Redesigning a minibinder against a RidA family protein

The target, a RidA family protein from Pseudomonadota: MNNEEIVRSGTTARWSDTVAWNGLLFLCEVPEKLDADIAAQAREMLGMLAKRLADNDSSPERLLSVTIYLPQAQDLARFNEIWEAWLPASCAPVRACIHAALTNPLMRVEIQAMAARRHSAH

The starting minibinder, 68 residues long: VELSEEEKERILAELSAIQRILDRAMDILIEAAIKRGKGGLYRSPYYQAVFRLYFIAREVQRELREQR

Predicted starting complex, target first:
């Protein structure tokens, strides 16, 4: 128990921005410039994801599982092109990509992710 | 020195314009990676540098907005 500390960041009454436990990191990211098209929203979101991973001793190569929420079915092909171009080769995580409404109708994409953190000696 | 609300809005607009220019550079990098069929753009020093500048602009915008 006391050697498996849970570390939370950006915690509110309803959520945390990140949760880390036992070498695992859990997070979600959304784009901020919502007046942009799917390509710009995806580029921004993936950049924010990479930054948050780096800030928490992780990286895109260490993604384990992702769920991609794409409200608009026509956005899938374009998102996949950007995702595949961005993602390090041979490091693709387990992935679900689903068509679902998001609470802000201008938001074209959201990602929920789990990643492995680096241990200190690396 | 204090900034007027008009001066703050002008700076915020210029920072947003910088972000749009940087996103166009990202678009070019992504399209180049797509054309070549290679992943791993995340590791590109150019890609990382462009995003670093993008996020610096974003943090300045947040700070200016929080001074209200």

The site is largely helical. The binder's first helix lies against target R43, R78 and I82, its loop makes backbone hydrogen bonds around target A85 and W86, and its second helix covers target E32, E44 and G47. All structures and outcomes here are computed, not measured.

Does swapping Y to H at position 42 and Y to V at position 54 give a tighter or a looser binder? Much looser, the prediction says. Binder Y42 rested on target P60, E61, W86 and P88, while binder Y54 hydrogen-bonded to target E44. The variant has no reliable placement on the target, and neither swap can be blamed separately.

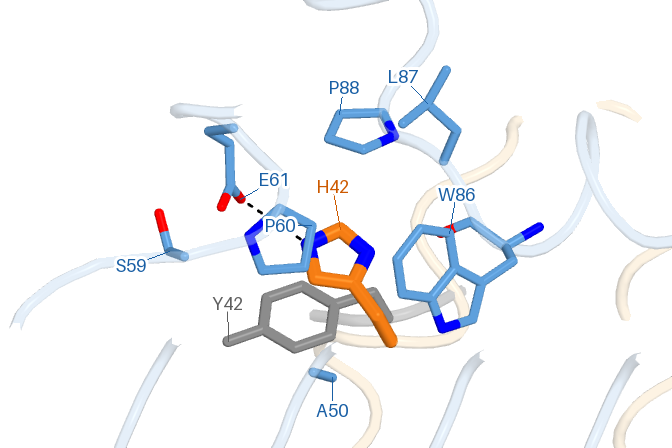
Y to H at position 42 near target P60, E61, W86 and P88, with the old side chain gray, the new one orange and target residues blue. The close-ups each come from a single predicted structure, whose polar contacts are dashed; only those that persist from model to model count as bonds in the text.

How would you describe the impact of Y to L at position 54? Negative, in the model. Tyrosine both leaned on target E44 and hydrogen-bonded to it, whereas leucine finds no lasting contact. A purely hydrocarbon side chain probably has little to offer this carboxylate.

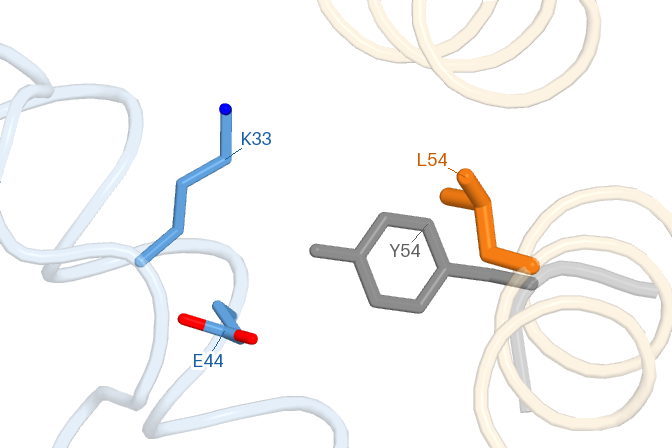
Y to L at position 54, with target K33 and E44.

Does M to E at position 26 make a better or a worse binder? A far worse one is predicted, with no dependable bound arrangement. The methionine only grazed target R43, so its contacts do not explain the drop. It may instead support the binder's own fold.

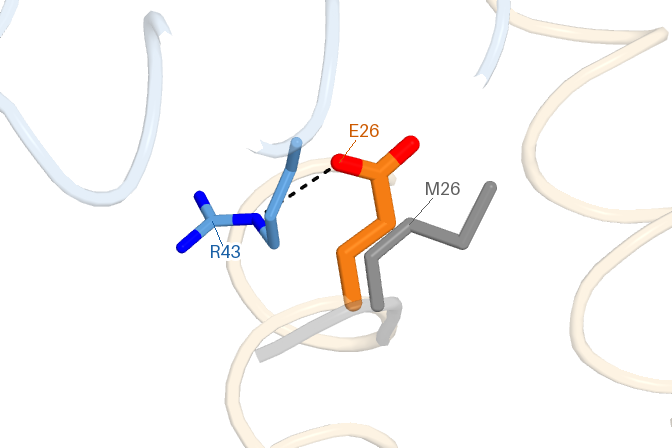
M to E at position 26, with target R43.

Can you say whether R to K at position 58 with R to Y at position 62 raises binding? It doesn't; predicted binding is flat, and the start remains the running best. Both arginines formed salt bridges with target E32. The lysine bridges target E32 and E44, and the tyrosine hydrogen-bonds to E32, so this acidic patch seems to accept different polar partners.

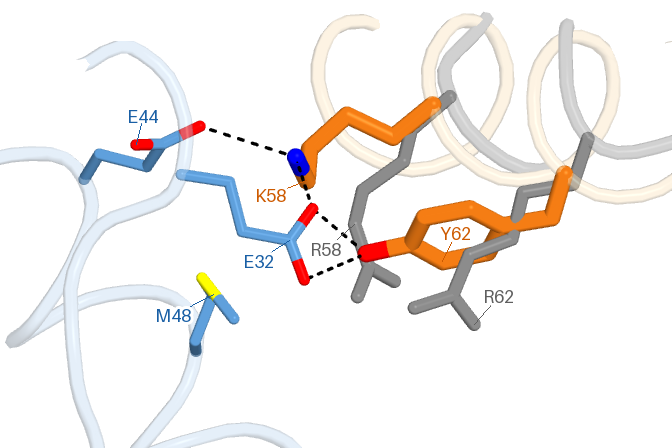
R to K at position 58 and R to Y at position 62, with target E32, E44 and M48.

Is the variant with D to L at position 23 and F to G at position 51 tighter or looser? Much looser, as computed, and it cannot be placed with confidence. Leucine cannot replace the aspartate's salt bridge to target R43, and glycine removes the ring lying on target E44 and G47. Either loss could matter.

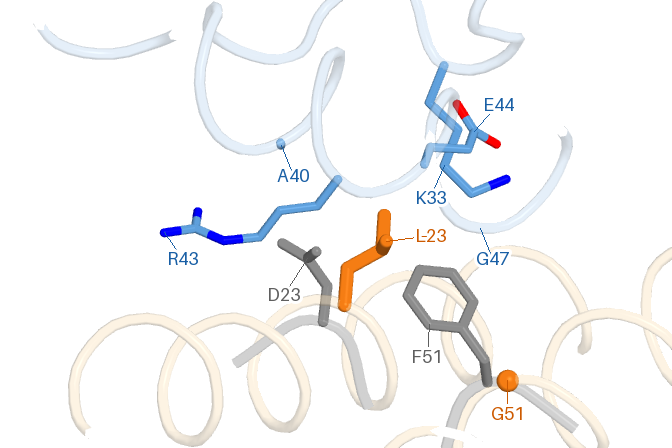
D to L at position 23 and F to G at position 51, with target R43, E44 and G47.

What is the impact of D to E at position 23, K to R at position 38 and F to Y at position 51? Strongly negative, by prediction. The longer acid pairs with target K33 instead of R43, and binder D27 loses its bridge to target R78. The tyrosine hydrogen-bonds to the backbone of target R43, while position 38 stays peripheral. Keeping a charge apparently does not guarantee keeping its partner.

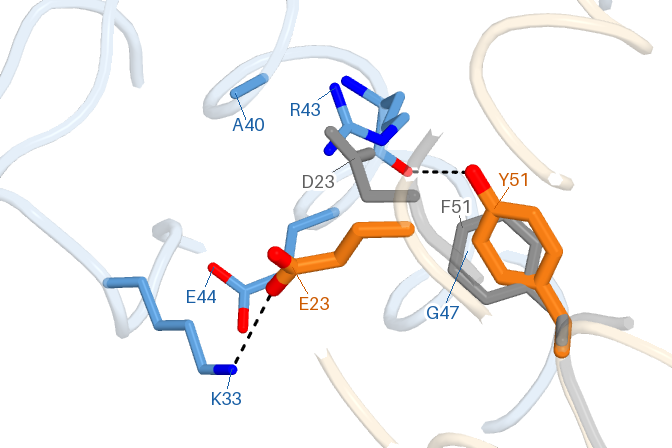
F to Y at position 51 and D to E at position 23, with target K33, R43 and G47.

Do Y to F at position 54 and F to I at position 55 make a better or a worse binder? Far worse, in the model. Without the hydroxyl, position 54 loses its hydrogen bond and only brushes target E44. The isoleucine touches target M48 but misses G47 and K51, which the old ring also covered. The lost hydroxyl is a plausible cause, though not an isolated one.

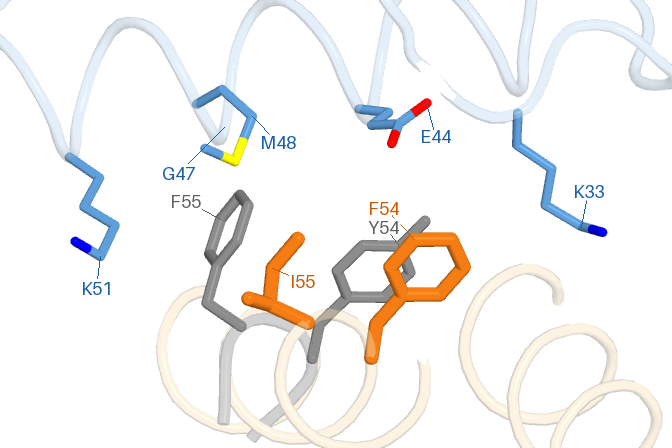
F to I at position 55 and Y to F at position 54, with target E44, G47, M48 and K51.

Does L to V at position 41 raise binding? It does, by prediction, and this becomes the running best. The leucine's backbone hydrogen-bonded to target A85. Valine keeps that bond, adds a backbone bond to target W86 and nestles against A85. Its branched side chain favors an extended backbone, which may help the loop align with the target.

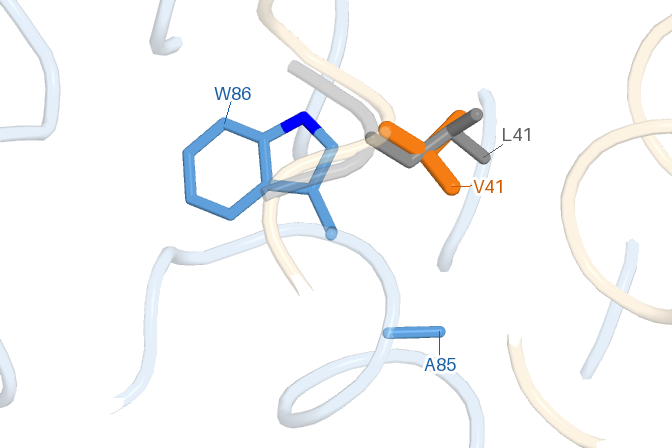
L to V at position 41, with target A85 and W86.

Relative to this running best, is D to E at position 23 with Y to D at position 47 tighter or looser? Much looser is the prediction, with no trustworthy placement. Binder D23 bridged target R43 and touched A40, while binder Y47 only skimmed target R43 and W86. Lengthening the acid or putting a charge near the tryptophan could each be costly.

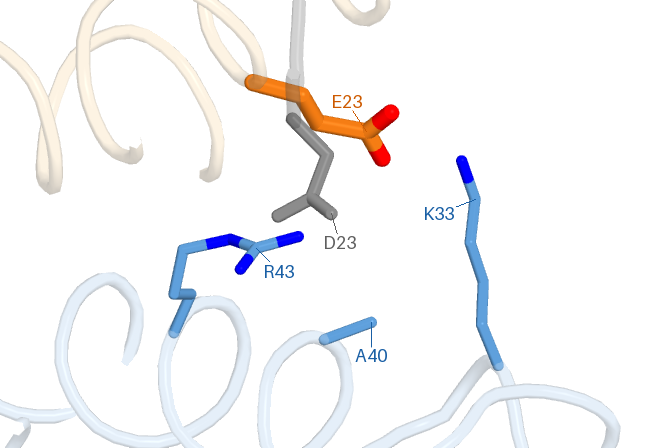
D to E at position 23, with target K33, A40 and R43.

How would you rate D to I at position 23, G to N at position 39 and R to M at position 58? Strongly negative, as modelled. The asparagine reaches target A85, P88 and A89, where glycine made little contact. But the isoleucine gives up the salt bridge to target R43, and the methionine those to target E32 and E44. The added packing seemingly cannot repay the lost charge pairs.

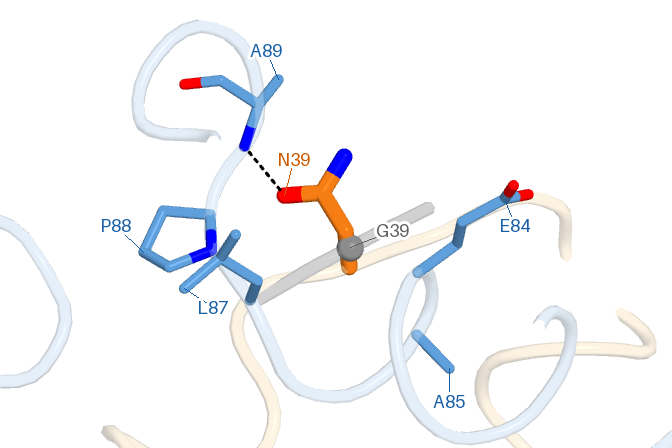
G to N at position 39, with target A85, P88 and A89.

Do D to E at position 27 and I to F at position 30 make a better or a worse binder? A better one is predicted, and both swaps carry forward. The glutamate still lies against target R43 but lacks the aspartate's bridges to R43 and R78. Isoleucine touched target I82, A85 and W86; phenylalanine spans R43, I82 and W86. The larger ring may fill this mostly hydrophobic patch better, though the credit belongs to the pair.

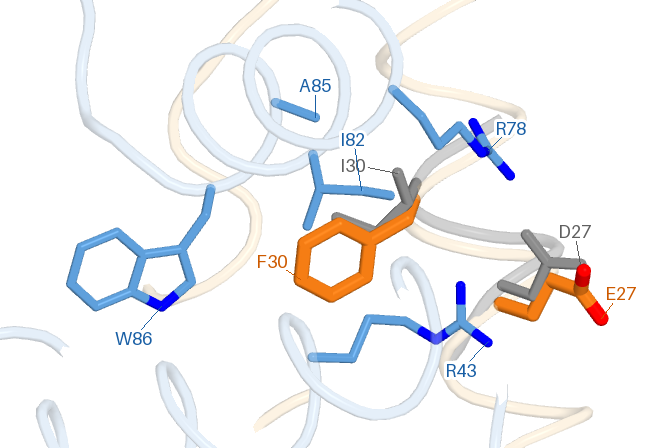
I to F at position 30 and D to E at position 27, with target R43, R78, I82 and W86.

Can you say whether Y to D at position 54 raises binding? It doesn't; it lowers predicted binding. The aspartate abandons target E44 for a salt bridge with K33, and binder S16 and Q19 lose their hydrogen bonds to that lysine. Like leucine and phenylalanine, it cannot donate a hydrogen bond to E44, which may be the common problem.

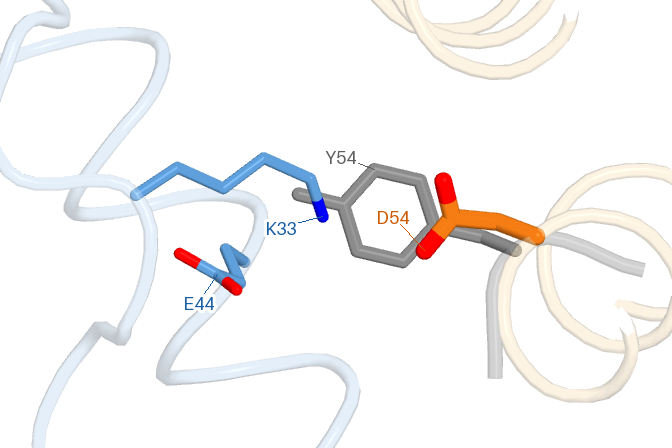
Y to D at position 54, with target K33 and E44.

Is the variant with R to S at position 43 and F to G at position 55 tighter or looser? Neither; computed affinity is about that of the running best, which stays. Binder R43 bridged target E61 and touched P88, and binder F55 lay on target M48 and K51. Serine and glycine give up nearly all of this, suggesting that these contacts are dispensable.

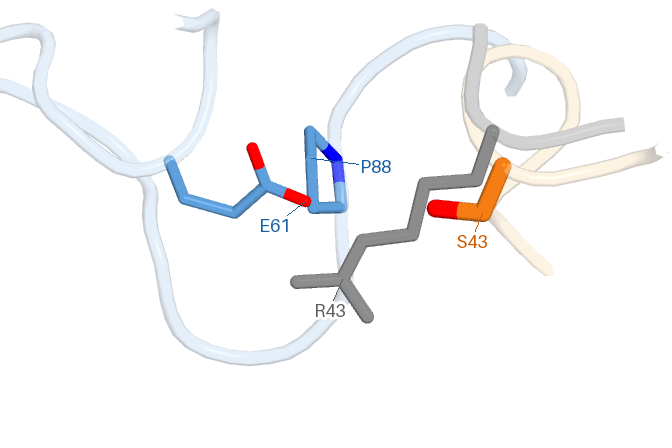
R to S at position 43, with target E61 and P88.

What is the impact of D to Y at position 23, E to I at position 27 and G to D at position 39? Strongly negative in the model, which finds no convincing bound arrangement. Both binder acids beside target R43 disappear, and a charge replaces the glycine near target E84. Lost attraction and new repulsion are both possible causes.

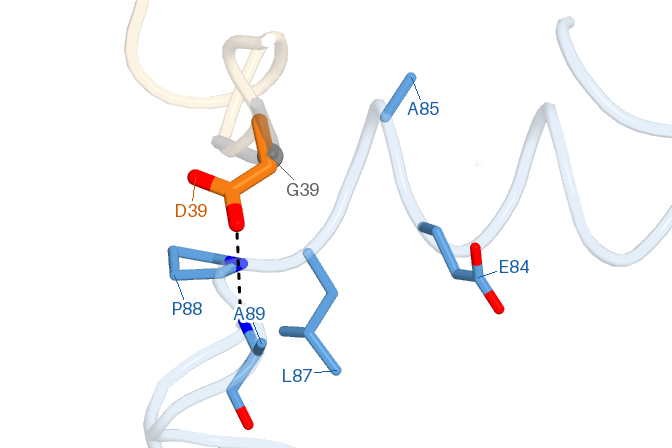
G to D at position 39, with target E84, A85 and P88.

Do D to E at position 23, E to R at position 31 and F to L at position 51 make a better or a worse binder? A worse one, by prediction. Position 23 again leaves target R43 for K33. Position 31 trades a salt bridge with target R78 for a like charge beside it, and the leucine keeps target G47 but loses M48. All could contribute.

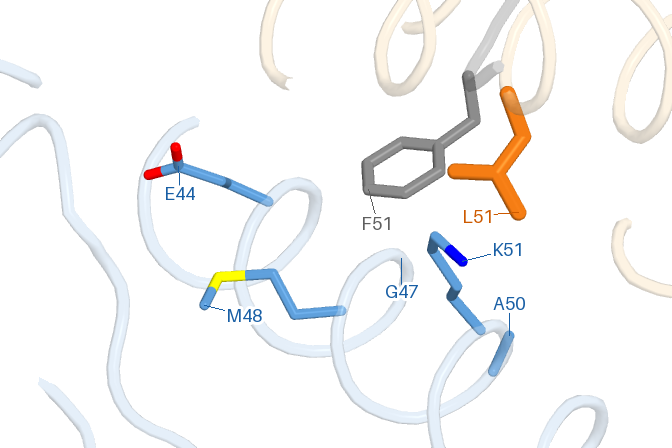
F to L at position 51, with target G47 and M48.

Does combining K to E at position 38, F to N at position 51 and F to G at position 55 raise binding? It does, as computed, and this becomes the running best. The asparagine gives up the ring's contact with target M48 but hydrogen-bonds to the backbone of target G47. The glycine loses target M48 and K51, and position 38 remains marginal. Binder Y47 now lies on target W86 and hydrogen-bonds to it. Shedding bulk may let the helix settle better, but no swap is isolated.

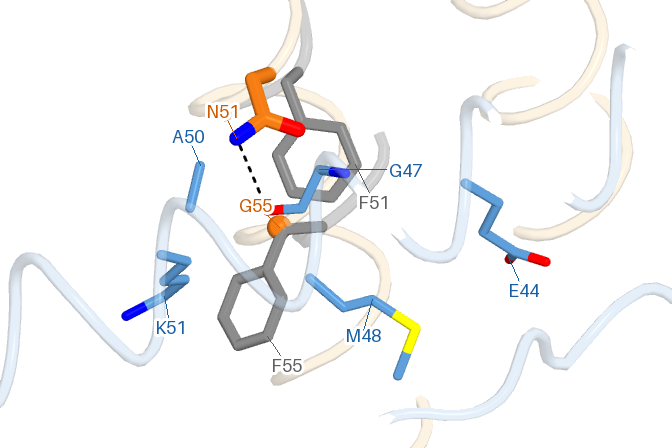
F to N at position 51 and F to G at position 55, with target G47, M48 and K51.

Is the variant with M to Q at position 26, E to P at position 27 and N to Y at position 51 tighter or looser? Much looser, the model says. The tyrosine covers target G47, A50 and K51 but forfeits the asparagine's hydrogen bond. Positions 26 and 27 touch target R43 much as before, yet binder D23 loses its bridge to it, perhaps because proline distorts the first helix.

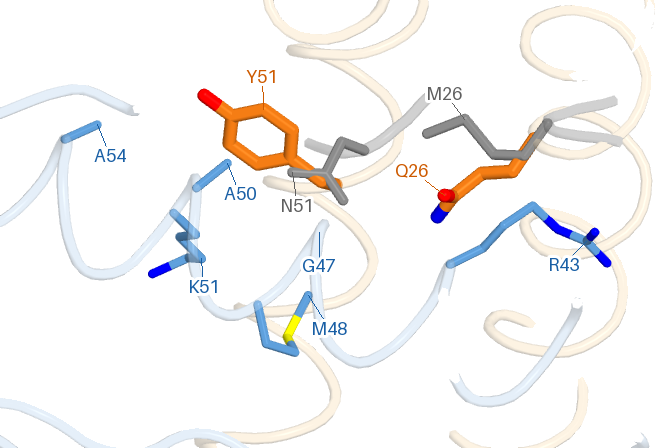
N to Y at position 51 and M to Q at position 26, with target R43, G47, A50 and K51.

How would you describe the impact of Y to V at position 42? Negligible, by prediction, so tyrosine stays. Valine keeps the packing on target P60 and W86 and the backbone bond to W86, and also touches P88. The ring therefore seems unnecessary here.

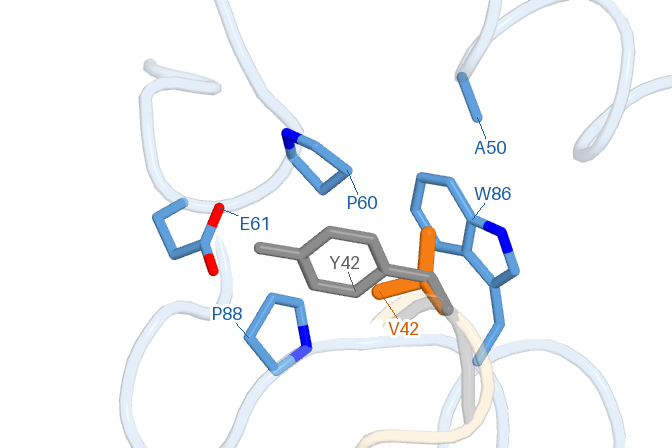
Y to V at position 42, with target P60, W86 and P88.

Do R to K at position 20, D to S at position 23 and E to L at position 59 make a better or a worse binder? A worse one, as modelled. The lysine loses the arginine's contact with target K33, and the serine cannot form the salt bridge to target R43. Position 59 hardly meets the target either way. The missing bridge is a likely contributor.

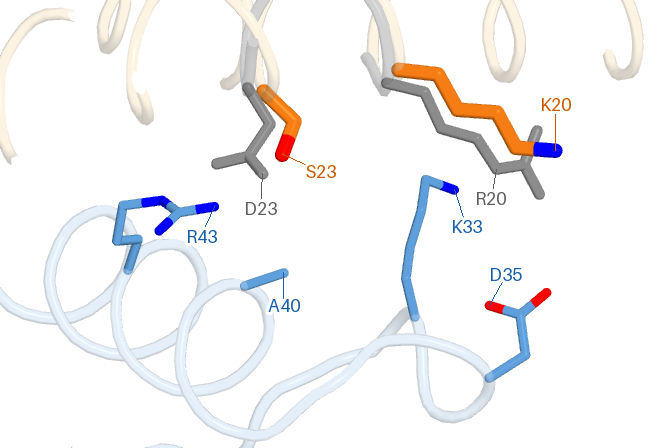
D to S at position 23 and R to K at position 20, with target K33 and R43.

The overall best carries E27, F30, E38, V41, N51 and G55. It is predicted to bind far better than the start, with a confidently modelled interface.

Its sequence: VELSEEEKERILAELSAIQRILDRAMEILFEAAIKRGEGGVYRSPYYQAVNRLYGIAREVQRELREQR

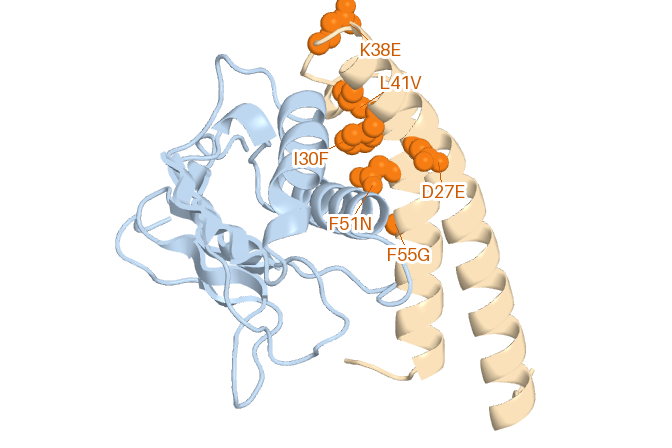
The final complex, with the target pale blue, the binder pale orange and side chains that differ from the start as orange spheres.

The predictions favor a binder loop that pairs its backbone with target A85 and W86, with valine at position 41 and tyrosine or valine at 42. On the first helix, they favor F30 on target I82 and W86, introduced together with E27, and acids facing the target's arginines: D23 for R43 and E31 for R78. Every variant replacing D23 is predicted to be weaker, even with glutamate, though each carries other swaps too.

On the second helix, they favor Y54 hydrogen-bonding to target E44, Y47 against target W86, and N51 at the backbone of target G47 in combination with G55. Positions 58 and 62 suit basic or hydrogen-bonding side chains near target E32, while the side chains at binder positions 43 and 55 appear expendable. The predictions argue against an acid at position 26 and against losing the tyrosine at 54. Less firmly, they discourage replacing G39, putting proline in the first helix, or placing a positive charge opposite target R78.